# Mutating a nanobody against UPF0102 protein HY044_01295

A surface that mixes exposed hydrocarbon with charge sets a binder two tasks: it must cover the greasy side chains, and it must avoid stranding polar groups that were well served by water. The site considered here, on UPF0102 protein HY044_01295 from the Patescibacteria group, posed that problem. Its strands and neighbouring helical segment presented isoleucine, leucine and aromatic rings interspersed with carboxylates.

The binder was a 120-residue nanobody (VHH). All structures and binding effects described here were computed, and none was measured.

Target sequence, possibly one domain of the protein: MKQENKLKGSKGENIARVYLQNKGYKIIDQNFENKFGELDLIMSKENTLIFIEVKLKTGDDFGSPEEMINSHKLRQIQNTGVSYLQKFPEIDNLYAQKQIDAVCIVLGPKGKVIRINHYENITF

Starting nanobody: QVQLQESGGGLVQPGGSLRLSCAASGSIAGMIFNGWYRQDPGKGRELVALILIDDATKYAGSVKGRFTISRDNAKNTVYLEMSSLKPEDTAVYYCNALVRISSSSRELFWGQGTQVTVSS

In silico complex, binder last:
């Protein structure tokens, strides 16, 4: 169960990373965690550093991946992002803008991507 | 483990140019940024130039327009091109690299330093 969730999370992150790279985003860091939470992908585009939350559901899952993004989770990501920037001021100093995005993925049978939706700047 | 070795320092006259190199060996998977710092005797290290893996750069105000940081990924080498050198640029120059080691660990590696002396 933990192994399956880790593999599923890694698959979603790889799909999101490639998708965003094709849209001109560049990877800076990934899979950062601390006592406040986790940051899945940390990417950049132009003068903006973006914390990307990735949610993936398969055909066997109930509900949509968007339903897994709520105010409590966003607050957790924001707190972890502040901690990241405080720990790495060199990165903080290179980007004037910071934002949180989500990438929501639905997979069908055989792992085919049914849809990908990118939601920009989803903070409060 | 990443190991960094600087080279290219030396004695140069005011107005001259030098190119510093910082060659990385070992696994550099997970590289986040490289930097050049300099240090006068008895003082702390000061940031000179920084380059992130996405090629975003930042320079200290005292070197902006005179120094250029760049990276050659094929050679795993970071460069500092220094021009219009002044006596106040005299220092030991250090390179570093921030590397992601695991989900909870990033590690900063330093080189041993190379001396730059600007004197007539």
């Amino acid at each position: 169960m933990k192994q399956e969730n880790k593999l599923k999370g890694s698959k979603g992150e790889n799909i999101a990373r490639v998708y965003l790279q094709n849209k001109g985003y560049k990877i800076i860091d990934q899979n950062f965690e601390n006592k406040f939470g986790e940051l899945d992908l940390i990417m950049s585009k132009e003068n903006t550093l973006i914390f990307i939350e990735v949610k993936l559901k398969t055909g066997d899952d109930f509900g949509s991946p968007e339903e897994m993004i709520n105010s409590h989770k966003l607050r957790q990501i924001q707190n972890t992002g502040v901690s990241y920037l405080q720990k790495f001021p060199e990165i903080d100093n290179l980007y004037a803008q910071k934002q949180i995005d989500a990438v929501c993925i639905v997979l069908g049978p055989k792992g085919k991507v049914i849809r990908i939706n990118h939601y920009e700047n989803i903070t409060f | 483990q990443v190991q960094l070795q600087e080279s290219g320092g030396g004695l140069v006259q005011p107005g001259g140019s030098l190119r510093l190199s910082c060659a990385a060996s070992g696994s550099i998977a997970g590289m986040i940024f490289n930097g050049w710092y300099r240090q006068d005797p008895g003082k702390g290290r000061e940031l000179v130039a920084l380059i992130l893996i996405d090629d975003a750069t930042k320079y200290a105000g005292s070197v902006k327009g005179r120094f250029t940081i760049s990276r050659d990924n094929a050679k795993n080498t970071v460069y500092l091109e220094m021009s219009s050198l002044k006596p106040e640029d005299t220092a030991v120059y250090y390179c570093n690299a921030l590397v992601r080691i695991s989900s909870s660990s990033r590690e900063l590696f330093w080189g041993q330093g190379t001396q730059v002396t600007v004197s007539s």

Numbering runs sequentially along each chain and follows no antibody scheme. In the starting model, the binder's CDR1 and CDR2 lay over target I28, E90, I91, L94 and Y95, while CDR3 reached the target strand from D29 to E33 and the ring of F88. Each variant carried one binder mutation and was compared with the baseline, the best design up to that point.

## 1. R106I

R106I, in CDR3, came out far behind in the prediction. The arginine had formed a salt bridge with target D29, hydrogen bonded to the backbone of Q30 and rested against F32 and F88. With isoleucine, the complex could not be modelled reliably. A short, branched hydrocarbon can supply neither polar interaction, which probably outweighed any affinity it might have for the rings.

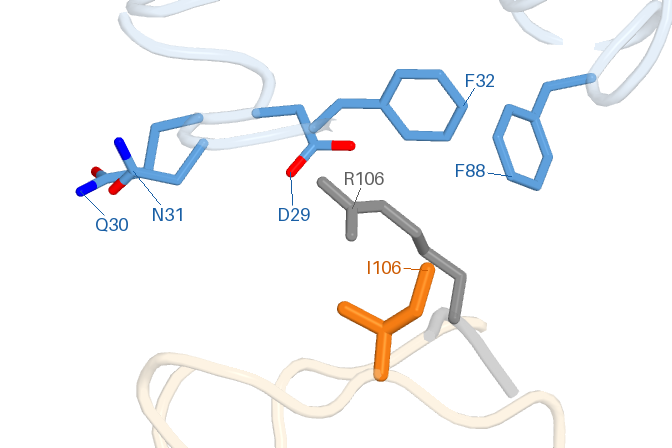
R106I laid onto the earlier design's pose near target D29, Q30, F32 and F88, with the old side chain gray, the new one orange and target residues blue. Dashes in these pictures mark polar contacts in a single prediction; the text follows the consensus of the predictions, so the two can differ.

## 2. S103G

The CDR3 mutation S103G came out behind in the prediction. Serine had paired backbone to backbone with target E33, with further hydrogen bonding and packing against the same residue. The glycine variant had no dependable placement. Glycine retains the backbone groups but allows many more conformations, so the loop may have become harder to hold in register with the strand.

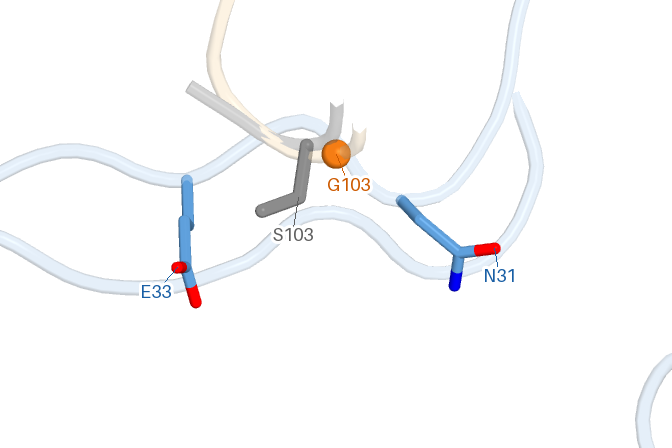
S103G beside target N31 and E33.

## 3. I53R

I53R, in CDR2, came out ahead in the prediction and became the baseline. Isoleucine had touched target I28, whereas arginine lay against both I27 and I28. No salt bridge appeared. The gain plausibly came from reach, since arginine's methylene chain can cover a hydrophobic edge while its charged tip stays in water.

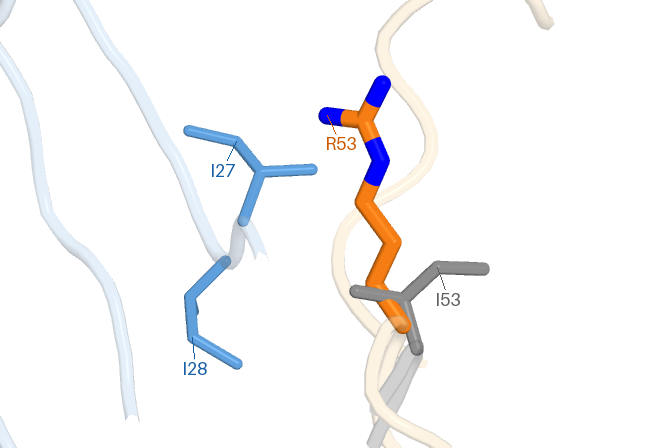
I53R next to target I27 and I28.

## 4. S103A

With S103A in CDR3, the variant came out level in the prediction and was not kept. Alanine preserved both the backbone pairing and the packing that serine made with target E33 in this baseline. The hydroxyl therefore looked dispensable. Set against the glycine result, this suggested that a single side-chain carbon was enough to support the loop.

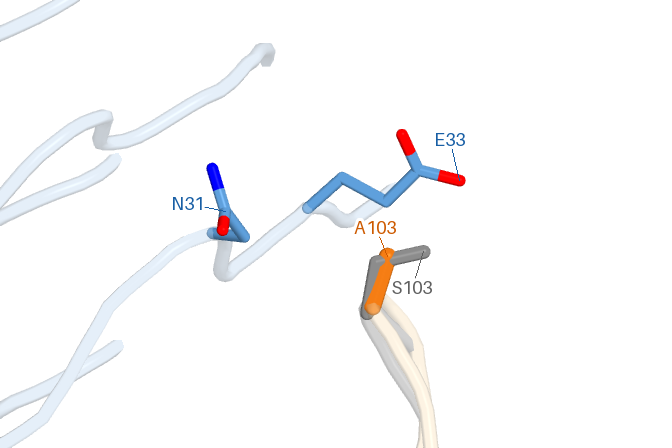
S103A with target N31 and E33.

## 5. K58D

The prediction put K58D, in CDR2, far behind the baseline. Lysine had leaned on target L94, and the aspartate variant gave no trustworthy arrangement of the two proteins. That contact alone hardly explained so large a drop. One possibility was that a short carboxylate was poorly suited to sit beside a leucine, on a face that already carried acidic groups.

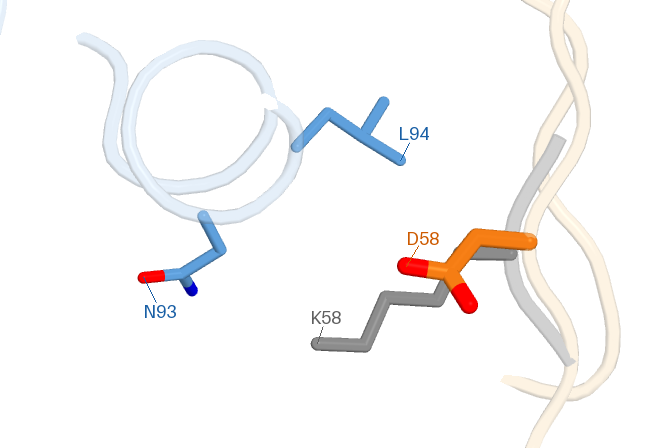
K58D superposed on the earlier design's pose, near target N93 and L94.

## 6. S105E

S105E, in CDR3, came out neither ahead nor behind in the prediction, and the baseline stood. Neither serine nor glutamate made a lasting contact with the target. The position probably faced solvent, where an added negative charge would cost little and gain little.

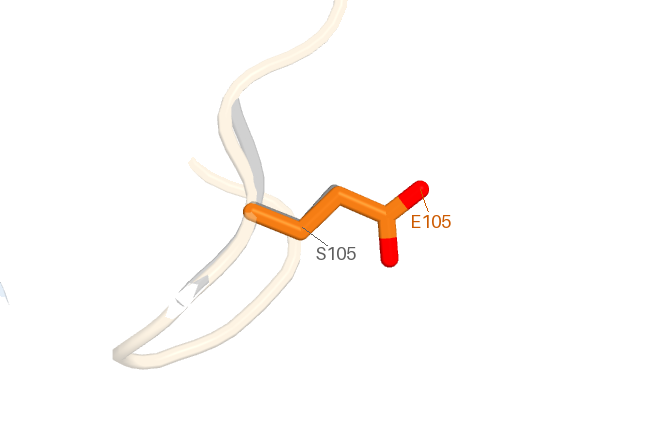
S105E, with no target residue close enough to be drawn.

## 7. R106K

R106K came out far behind in the prediction. Although the positive charge in CDR3 was retained, the model no longer settled on a convincing complex. Arginine's flat guanidinium can donate hydrogen bonds in several directions, which suited its simultaneous engagement of target D29 and the Q30 backbone beside F32 and F88. Lysine's compact ammonium tip apparently could not reproduce that geometry.

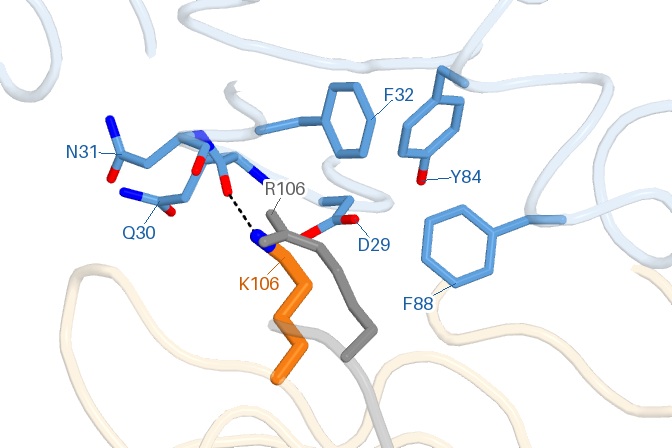
R106K among target D29, Q30, F32, Y84 and F88.

## 8. R106H

Histidine at the same CDR3 position, R106H, also came out far behind in the prediction. Arginine's links to target D29, Q30, F32 and F88 gave way to an uncertain placement. Imidazole is planar and can donate hydrogen bonds, but it is shorter and mostly uncharged at neutral pH. Those differences likely made it a poor partner for the aspartate.

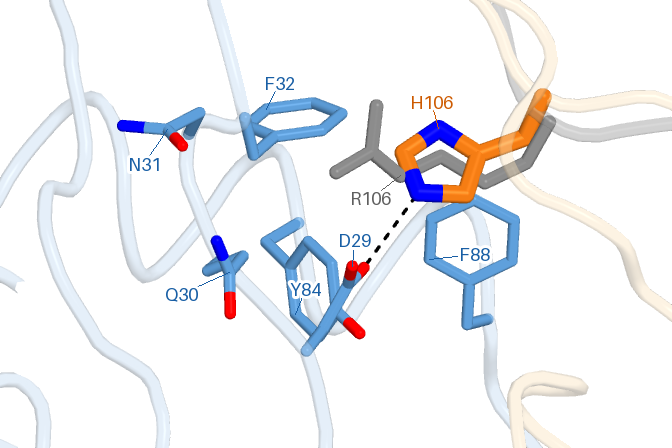
R106H near target D29, Q30, F32, Y84 and F88.

## 9. R106S

The prediction placed R106S far behind as well. No reliable binding mode replaced the one in which the CDR3 arginine joined target D29 and Q30 to the rings of F32 and F88. Serine is polar, but it presumably lacked the length and charge to serve this group of residues.

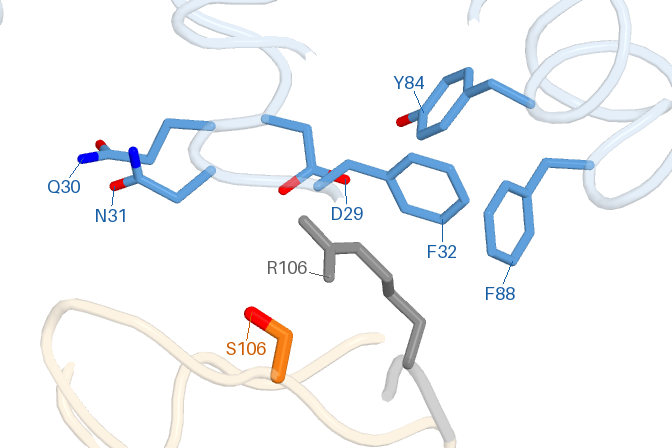
R106S overlaid on the earlier design's pose, with target D29, Q30, F32, Y84 and F88.

## 10. L98I

L98I, near the base of CDR3, came out far behind in the prediction. Leucine had packed against target F88, while its isomer left the complex poorly defined. Because size and hydrophobicity were essentially unchanged, shape was the likely cause. Isoleucine branches one carbon closer to the backbone, which could have spoiled the fit to the ring or disturbed the loop's base.

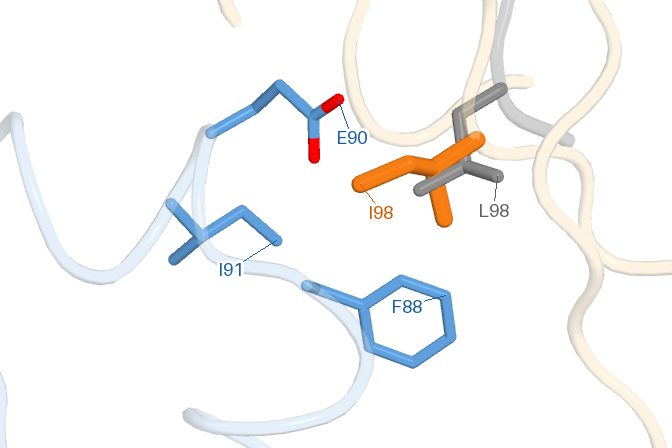
L98I beside target F88, E90 and I91.

## 11. L52F

In CDR2, L52F came out behind in the prediction. Leucine had contacted target I91, L94 and Y95. Phenylalanine kept I91 and L94 but exchanged Y95 for E90. Elsewhere, binder A56 picked up target L94 as binder K58 lost it. The bulkier ring may have shifted how CDR2 sat on the helix, bringing hydrocarbon against an acidic residue in the process.

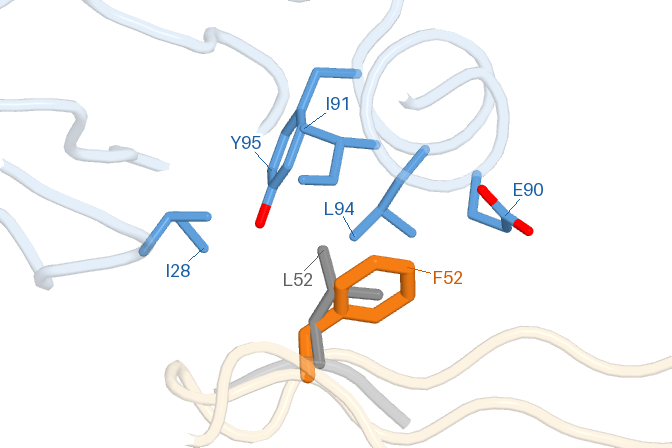
L52F amid target I28, E90, I91, L94 and Y95.

## 12. S104Y

S104Y, in CDR3, came out even with the baseline in the prediction and was set aside. Serine had only grazed target E33. Tyrosine hydrogen bonded to it and packed against E33 and N34, while binder S103 lost its own packing on E33. The new contacts brought no net benefit, perhaps because they partly displaced an existing one.

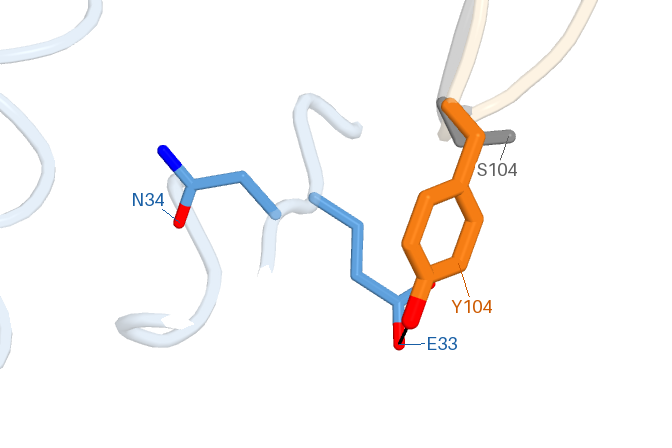
S104Y next to target E33 and N34.

## 13. L108Y

The CDR3 mutation L108Y came out far ahead in the prediction and was carried forward alongside I53R. Leucine had made no persistent contact with the target. Tyrosine reached target E90, packing against it and forming a hydrogen bond. Its chemistry suits a glutamate, since the ring can cover the methylenes while the hydroxyl donates to the carboxylate. Binder F33 and L50 had flanked E90 from the start, so a polar partner may have been especially valuable there.

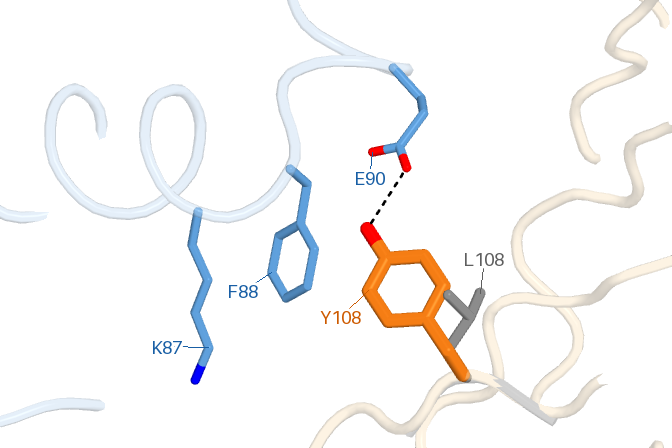
L108Y near target K87, F88 and E90.

## 14. R106F

R106F came out far behind the new baseline in the prediction. The CDR3 arginine had still been bonded to target D29 and Q30 and nestled against F32 and F88, and without it the docking was again unresolved. An aromatic ring might complement the phenylalanines, but it offers no charge or conventional hydrogen-bond donor. Taken together, the substitutions here suggested that the site needed arginine's combination of reach, charge and planar donors.

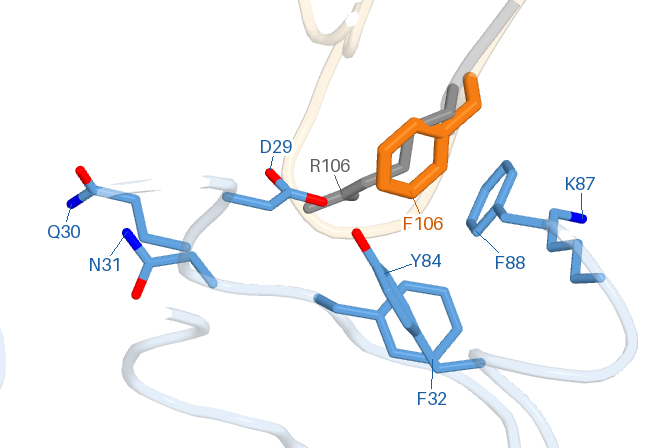
R106F among target D29, Q30, F32, Y84, K87 and F88.

## 15. L52A

With L52A in CDR2, the variant came out ahead in the prediction and became the baseline. Leucine had touched target I28, I91, L94 and Y95, of which alanine retained only L94. Around it, however, binder I32 gained packing on target I91, binder D54 gained packing on target Y95, and the binder's framework Y37 formed a hydrogen bond to target E90. Binder K58 lost its contact with target L94.

Removing bulk may have let the neighbouring residues settle more favorably against the target. That reading also fitted the poorer result with the larger phenylalanine.

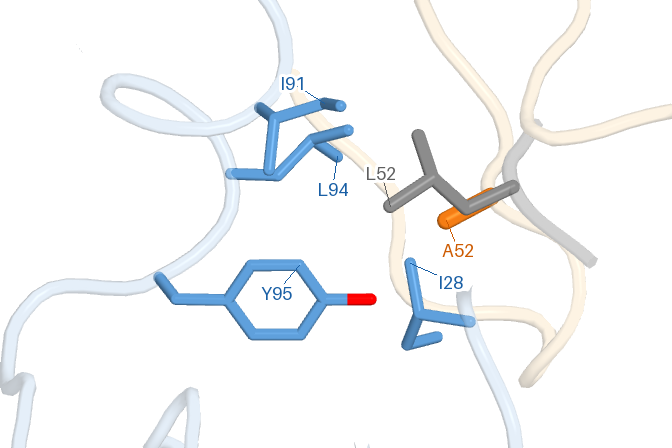
L52A with target I28, I91, L94 and Y95.

## 16. S104Y

On the updated baseline, S104Y again came out level in the prediction and was not adopted. Where the CDR3 serine had scarcely met target E33, tyrosine packed against it and formed a hydrogen bond. This time binder S103 gave up a hydrogen bond to E33. As before, the neighbours appeared to be trading contacts with the same glutamate.

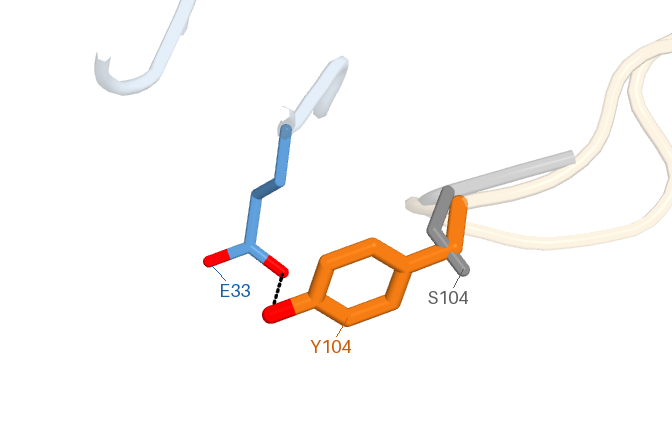
S104Y beside target E33.

## The resulting design

The best design overall was L52A/I53R/L108Y. It came out far ahead of the starting nanobody in the prediction, and its interface was modelled with confidence.

Final sequence: QVQLQESGGGLVQPGGSLRLSCAASGSIAGMIFNGWYRQDPGKGRELVALIARDDATKYAGSVKGRFTISRDNAKNTVYLEMSSLKPEDTAVYYCNALVRISSSSREYFWGQGTQVTVSS

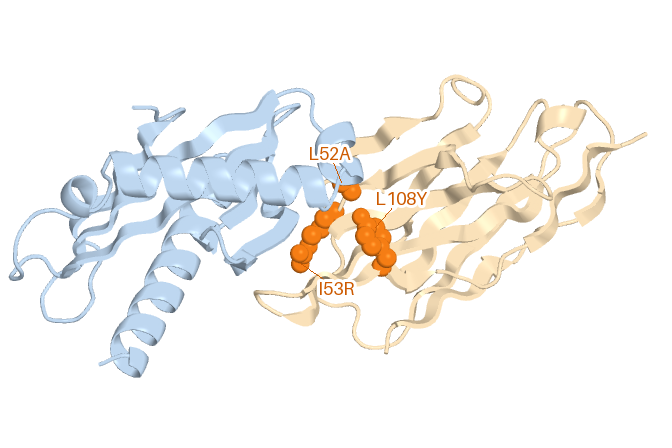
The whole final complex, with the target pale blue, the binder pale orange and the side chains that differ from the start as orange spheres.

## What this target wants from a binder

Along the target strand, the predictions favored arginine at binder position 106, bonded to target D29 and the Q30 backbone and resting on F32 and F88. They also favored leucine at binder 98 against target F88, and serine or alanine at binder 103 for backbone pairing with target E33.

At target E90, the predictions favored tyrosine at binder 108, which in the final model also packed on target F88 and shared the glutamate with binder Y37. Over the hydrophobic patch, they favored a small side chain at binder 52 and the long arginine at 53 across target I27 and I28. Binder I32, F33, L50, D54 and R100 also contributed contacts, but were never varied.

The predictions argued against every tested replacement of binder R106, including lysine, and against isoleucine at 98, glycine at 103, aspartate at 58 and phenylalanine at 52. Tyrosine at 104 and glutamate at 105 were tolerated but offered no predicted gain.